User: An aspartate stands out among the valines and leucines of a helix on my target, an FAD dependent oxidoreductase from Geodermatophilaceae. How does my nanobody meet it?

Target: MTSVGIPRSTDVVVVGGGATGSAAAWWLARRGVGVVLLERVGPGYRPGTPRGRVDPALVAEGRRLWAELGQEAGQQMDPGTAVTVLQDAAAAHGAVIGHHRRVTAVLPDGDGVRARQAAGADVHARVAVVTAGDRTPALLGPGFLLPDRVSPVVLRRVVVGPAGGCGLVGAPAVGRVLADLALGQPGIPVPALTA

Starting nanobody: QVQLQESGGGLVQAGGSLRLSCAASGSILSILSVGWYRQAPGKQRELVAHSVSELFITYADSVKGRFTISRDNAKNTVYLQMNSLKPEDTAVYYCNANIFLRGGGAEEYWGQGTQVTVSS

Co-folded model of the target and the binder:
Amino acid sequence: MTSVGIPRSTDVVVVGGGATGSAAAWWLARRGVGVVLLERVGPGYRPGTPRGRVDPALVAEGRRLWAELGQEAGQQMDPGTAVTVLQDAAAAHGAVIGHHRRVTAVLPDGDGVRARQAAGADVHARVAVVTAGDRTPALLGPGFLLPDRVSPVVLRRVVVGPAGGCGLVGAPAVGRVLADLALGQPGIPVPALTA
Amino acid sequence: QVQLQESGGGLVQAGGSLRLSCAASGSILSILSVGWYRQAPGKQRELVAHSVSELFITYADSVKGRFTISRDNAKNTVYLQMNSLKPEDTAVYYCNANIFLRGGGAEEYWGQGTQVTVSS
Repeated sequence: MTSVGIPRSTDVVVVGGGATGSAAAWWLARRGVGVVLLERVGPGYRPGTPRGRVDPALVAEGRRLWAELGQEAGQQMDPGTAVTVLQDAAAAHGAVIGHHRRVTAVLPDGDGVRARQAAGADVHARVAVVTAGDRTPALLGPGFLLPDRVSPVVLRRVVVGPAGGCGLVGAPAVGRVLADLALGQPGIPVPALTA
Repeated sequence: QVQLQESGGGLVQAGGSLRLSCAASGSILSILSVGWYRQAPGKQRELVAHSVSELFITYADSVKGRFTISRDNAKNTVYLQMNSLKPEDTAVYYCNANIFLRGGGAEEYWGQGTQVTVSS
């Protein structure tokens, strides 16, 4: 383990610790997948949440998942508290949560990827989940265009979360979608688990 | 070890409906994503409908509003409800799934295809 507690390699690296990134880390970790989440700022801080229209199926599943976490989902959820709940749940399942870890690039690395940090060692992974919103082009390169307005994107071992629009209620469901897309990438070894 | 088996194809008149099924069997922990593809004679295979986690669903523009993908998790079966069928929908329809296996790992599987023929 590095001197700052961030492992140098993992199965999935999550870049961006907002609600959707934290939910993806939670869902991956609860399935036994090795996860490192890297967030630029400190615990609990979250800029305002977009208020777009949200797919009712995502809202319904999100409410179900929030209830599993002991939370009453609604428009009144404090964003900092919501992120903390998700990150704590992810960590309880073995995810490593790295605050104050600014990622500057997500780069190819053989059959996988690496997340380059502004300070500290690269984190090597089989897949990256990028939930950095408007910062995504800076991470993936100047030629990267954000895709359709609300769709996740899969680009060679990189899953990019939607730029807008799920709100806090739907975030756990969006995180599930991102996690399932990441697991669908070739070559991720996932431990056998029985229900 | 996982197999996808399609059913429900056939001959139908324009304006009619069909429901395709795709049953997954084997050592499955969960279905991560599933899609329906079609291939008409002399054409490349194209995506018709795709579903990730039952939550993120996309359709080809040519079938929006007419086709609906759905799933019964208890039966590990995926459906494609096809309404208002047109002669242009004539094709072999294939299901495709990414499946998280009980032994670990995720794998892609394809069904054998089922013929849909829409007469004018």

Expert: That is D180, numbering each chain sequentially rather than by an antibody scheme. The binder's S53 hydrogen bonds to it, and L32 in CDR1 rests against it. The binder's CDR2 residues V52, S53, L55 and F56 gather around target V177, while F100 in CDR3 meets target V190. All structures and changes in binding here are computed, not measured.

User: Taking that as the reference, is the S53G+N98D design a stronger binder?

Expert: No, it is predicted to be far weaker. Glycine removes the side chain that bonds to target D180 and touches R176 and V177, whereas binder N98 only grazes target G184. No reliable pose emerges, and either replacement could be responsible.

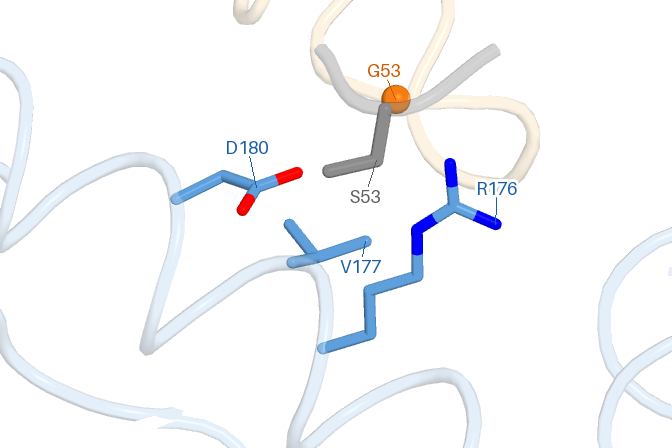
S53G laid onto the reference pose, with the old side chain gray, the new one orange and target R176, V177 and D180 blue. Each close-up shows one of several predicted models, with close polar atoms joined by dashes; the description keeps to bonds found in a majority of the models.

User: Is it correct to say that F100L+A106G outperforms the reference?

Expert: Correct, it does in the prediction, and becomes the reference. Binder L100 keeps the contact with target V190 and adds L183. Where A106 only brushed target L183, G106 makes a backbone-to-backbone hydrogen bond, perhaps because glycine lets the loop approach more closely. Binder N98 also bonds to the target's G184 backbone. Neither replacement can be credited alone.

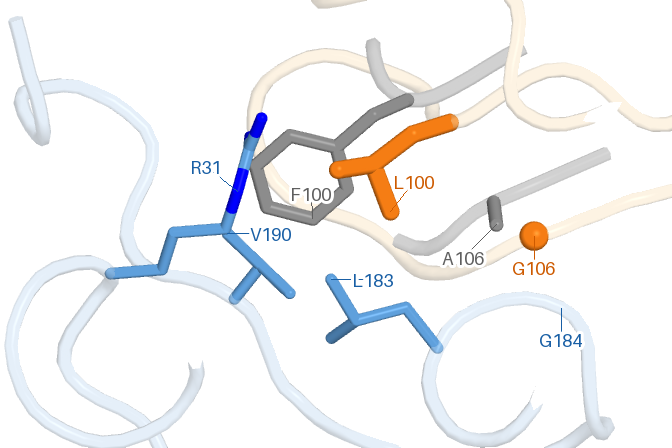
F100L+A106G with target R31, L183, G184 and V190.

User: Would you expect V52I+S53T to loosen the binder's hold?

Expert: Yes, the modelled hold loosens. Binder position 52 trades target V177 for P152, and T53 lacks serine's hydrogen bond to target D180. The pose shifts, suggesting that two extra methyl groups fit awkwardly against this helix.

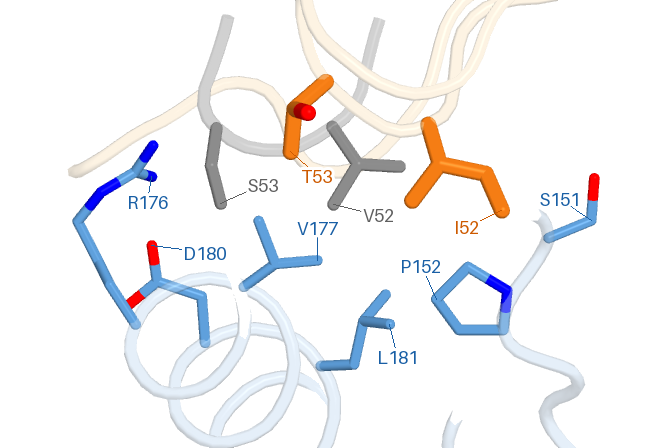
V52I+S53T with target P152, V177, D180 and L181.

User: L55Y: good idea or bad idea for binding?

Expert: Good idea: predicted affinity rises, making this the reference. Tyrosine keeps leucine's contacts with target A57, L58, A173 and V177, though not E61. The pose shifts, bringing binder L29, L32 and V52 against target L193, L181 and P152 respectively, while some contacts go, including the hydrogen bond from S53 to target D180. The ring may help by reseating the binder on these nonpolar residues.

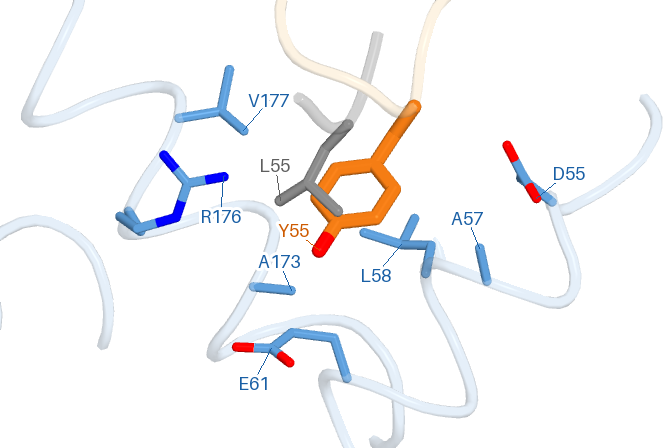
L55Y with target A57, L58, E61, A173 and V177.

User: Does L32F+G106L leave binding unchanged?

Expert: No, computed binding falls sharply. In the reference, binder L32 lies against target D180 and L181, and G106 now bonds to the target's G184 backbone. Extra bulk could crowd either spot, but there is no dependable pose to show which.

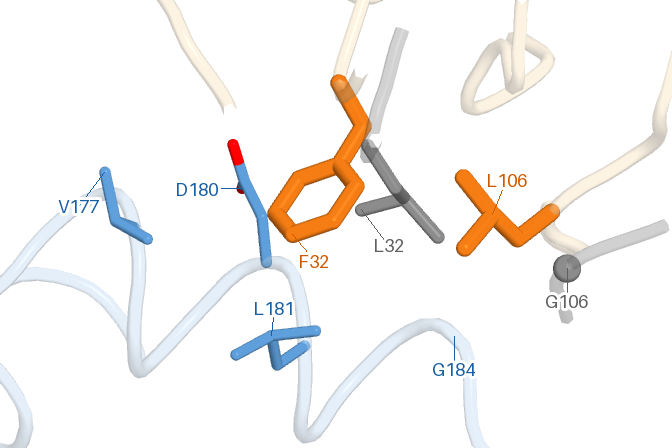
L32F+G106L with target V177, D180, L181 and G184.

User: Does L32G+S53A make a stronger binder than the reference?

Expert: No, a much weaker one is predicted. Binder A53 still touches target V177, but G32 loses target D180 and scarcely reaches L181. The missing leucine packing is a plausible cause, though the pair does not isolate it.

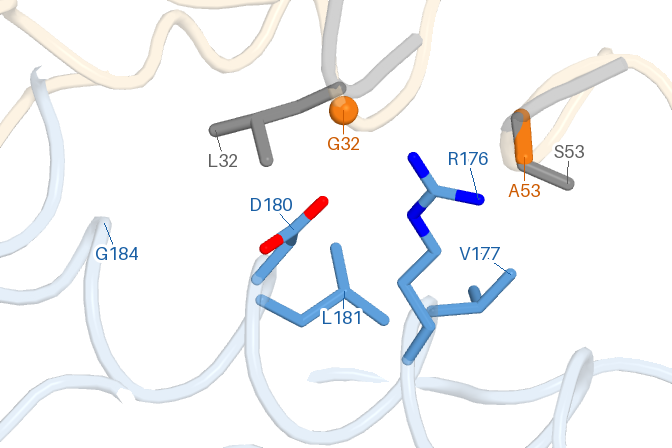
L32G+S53A with target V177, D180 and L181.

User: Is it fair to say that F56R+G103N outperforms the reference?

Expert: No, it is predicted to underperform badly, with no trustworthy pose. Binder F56 sits among target V150, S151, P152, P162 and V174, a largely nonpolar patch that probably suits a charged arginine poorly. Binder G103 only skims target V190, but replacing it could also alter the loop.

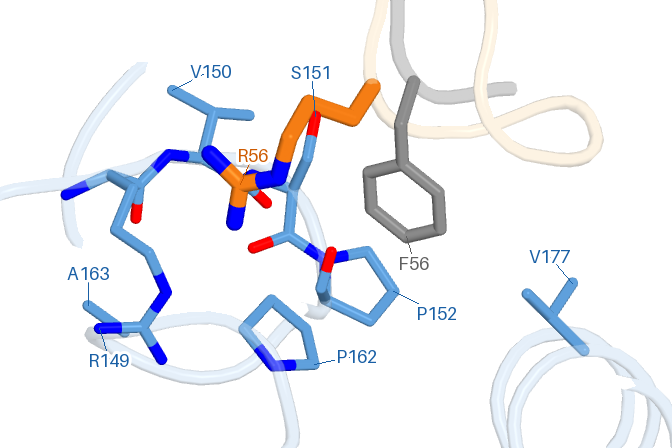
F56R laid onto the reference pose, with target V150, S151, P152 and P162.

User: Would you expect Y55R+L100Y to loosen the hold?

Expert: Yes, the expected hold is far looser, and the binder cannot be placed with confidence. Arginine brings charge to the target's A57, L58, A173 and V177, while tyrosine adds bulk where binder L100 now meets target D180 and L183. Either could hurt.

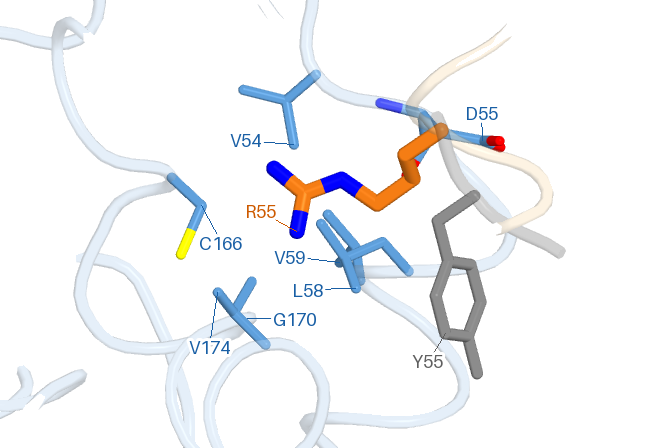
Y55R laid onto the reference pose, with target D55, L58 and V174.

User: L100Y+G104D: good or bad for binding?

Expert: Bad: predicted binding drops steeply, leaving the pose uncertain. Tyrosine may not fit leucine's place against target D180 and L183. Aspartate, though, also adds charge where binder G104 lightly touches the target's nonpolar L183 and V190, so L100Y remains only a suspect.

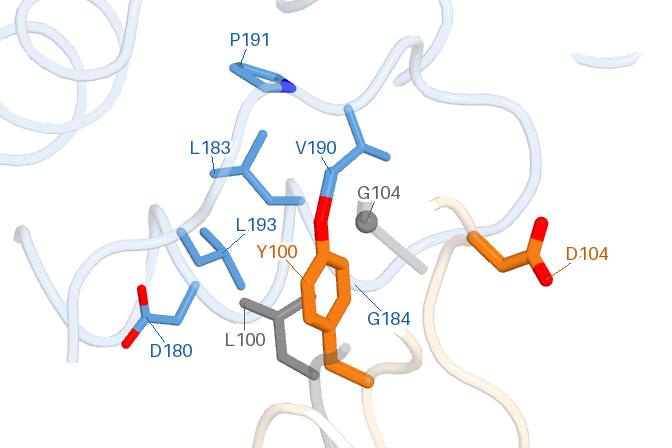
L100Y+G104D with target D180, L183, G184 and V190.

User: Does binding stay the same with F56L+R102Q?

Expert: No, it goes far down in the prediction. Of the ring's broad target patch, binder L56 keeps only P152, picking up V177 as the pose shifts. Binder position 102 moves from target A195 to A192, and Y55 loses target A57. Being nonpolar may not be enough at 56, although R102Q could share the blame.

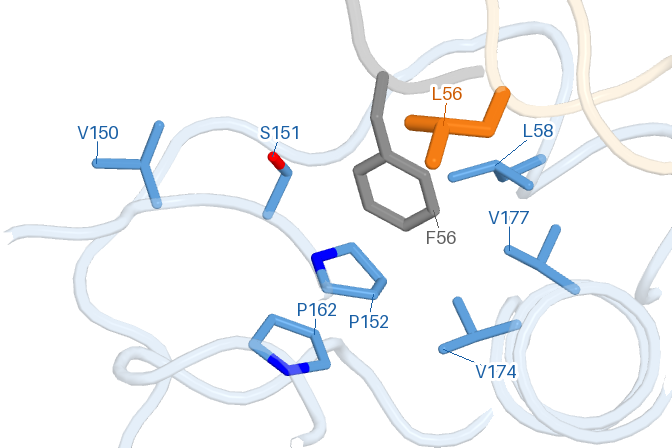
F56L with target V150, S151, P152, P162, V174 and V177.

User: Is the G106Y design a stronger binder than the reference?

Expert: No, it is computed to be far weaker, from a single replacement. Glycine's backbone bonds to that of target G184, and a large ring probably obstructs this approach or disfavors the loop shape it needs. No reliable pose is available to confirm that.

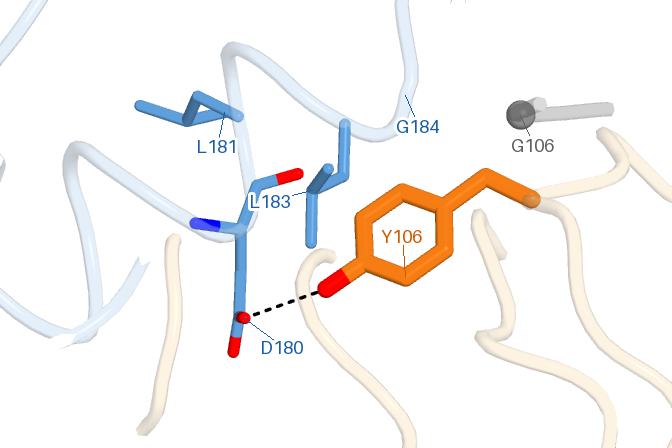
G106Y with target D180, L181, L183 and G184.

User: Is it correct that S30T+Y55N outperforms the reference?

Expert: Incorrect: its predicted binding is much poorer, and its placement is unresolved. Asparagine is smaller and more polar than tyrosine, so it likely covers target A57, L58, A173 and V177 less well. Threonine might also disturb the hydrogen bond from binder S30 to target D180.

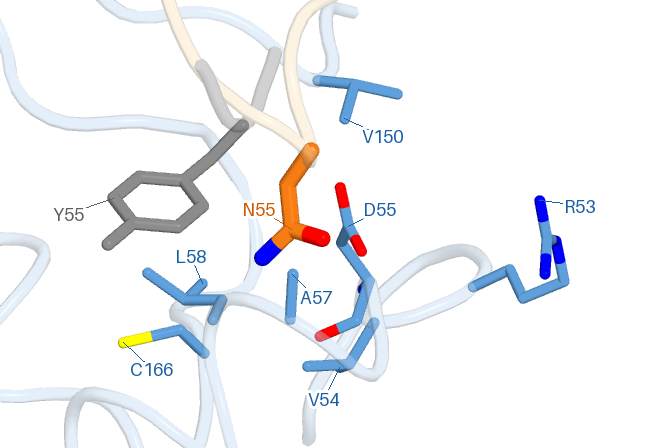
Y55N laid onto the reference pose, with target D55, A57 and L58.

User: Should I expect Y55D to loosen the hold?

Expert: Yes, the modelled hold loosens greatly, and no convincing pose remains. Aspartate gives up the ring's nonpolar packing and would put a negative charge near the target's D55 and E61. Both effects plausibly contribute.

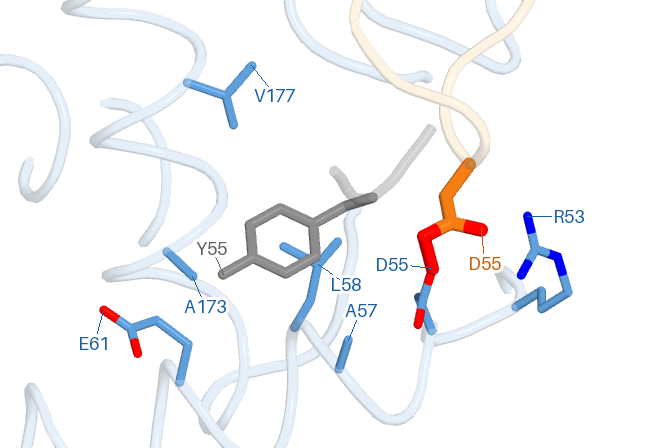
Y55D with target D55, A57, L58, E61, A173 and V177.

User: And E54Y+R102W, good idea or bad?

Expert: Bad idea: computed binding drops a long way. Binder position 54 stays peripheral, brushing target R176 instead of D55. Tryptophan at 102 exchanges target A195 for A192 and L193, while binder L29 loses its contact with L193. The two may compete for that leucine, but the contacts hardly explain so large a loss.

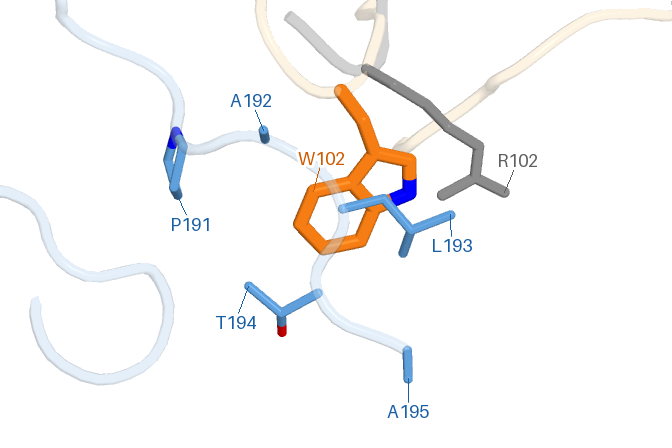
R102W with target A192, L193, T194 and A195.

User: Does Y55D+R102W leave binding unchanged?

Expert: No, predicted binding goes down heavily, without a credible pose. Y55D already does that alone, probably by putting charge on the target's patch around L58 and V177. Tryptophan, replacing the arginine beside target A195, does not rescue it.

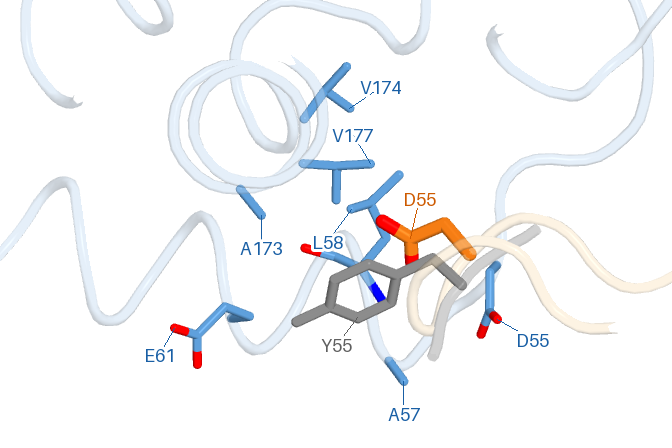
Y55D laid onto the reference pose, with target A57, L58, E61 and V177.

User: Is L29F+R102L a stronger binder than the reference?

Expert: Yes, it is predicted to be stronger, and becomes the reference. Binder F29 keeps target L193 and adds R31 and T194. Binder position 102 moves from target A195 to T194, and L100 gains target L193, although Y55 loses target A173. Fuller packing around the target's C-terminal tail probably explains the gain, which belongs to the pair.

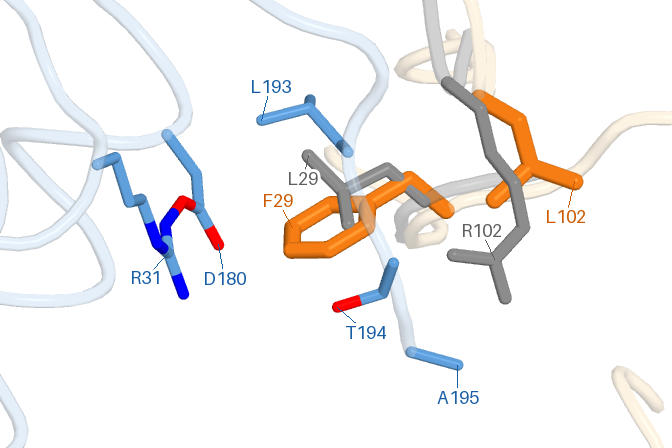
L29F+R102L with target R31, L193, T194 and A195.

User: Is it correct to say that F56W outperforms this reference?

Expert: Incorrect: predicted performance is on par, so F56 stays. Tryptophan keeps target S151, P152, P162 and V174 and adds L58, V150 and V177, while binder G103 gains a backbone hydrogen bond to target V190. However, binder F29 loses target T194 and V52 loses target L181, which may offset those gains.

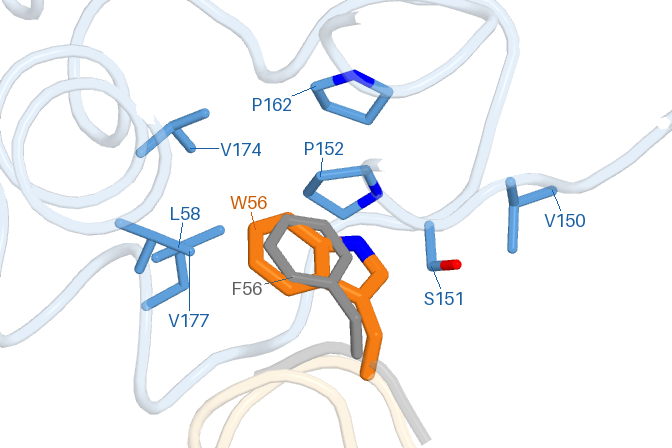
F56W with target L58, V150, S151, P152, P162, V174 and V177.

User: Which design is best overall?

Expert: The one carrying L29F+L55Y+F100L+R102L+A106G. Its predicted binding is far better than the starting nanobody's, and its interface is modelled with confidence.

Final sequence: QVQLQESGGGLVQAGGSLRLSCAASGSIFSILSVGWYRQAPGKQRELVAHSVSEYFITYADSVKGRFTISRDNAKNTVYLQMNSLKPEDTAVYYCNANILLLGGGGEEYWGQGTQVTVSS

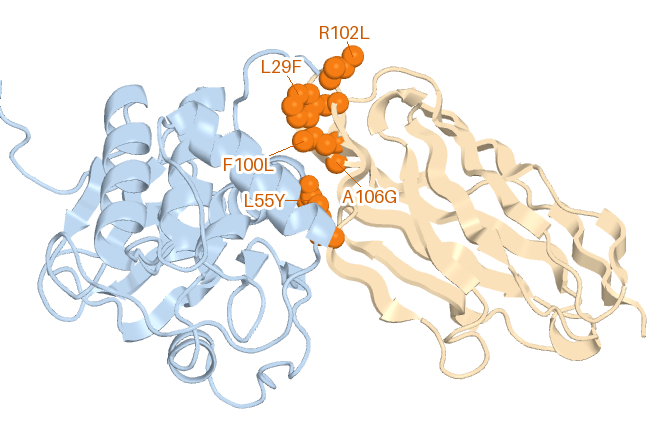
The whole final complex, with the target pale blue, the binder pale orange and side chains that differ from the start as orange spheres.

User: What does this target want from a binder?

Expert: The predictions favor a mostly nonpolar surface with two aromatic anchors in CDR2: tyrosine at 55 against target A57, L58, E61 and V177, and phenylalanine or tryptophan at 56 against target P152, P162 and V174. Along the target helix bearing D180, they favor the binder's modestly sized L32, V52, S53 and L100, with glycine at 106 bonding to the target's G184 backbone. At the target's tail, they favor binder F29 and L102 around L193 and T194.

The clearest things to avoid in the binder are aspartate at 55 and tyrosine at 106, each of which sharply lowers predicted binding alone. Paired replacements argue more tentatively against arginine or asparagine at 55, arginine or leucine at 56, glycine or phenylalanine at 32, tyrosine at 100, and added bulk at 52 and 53.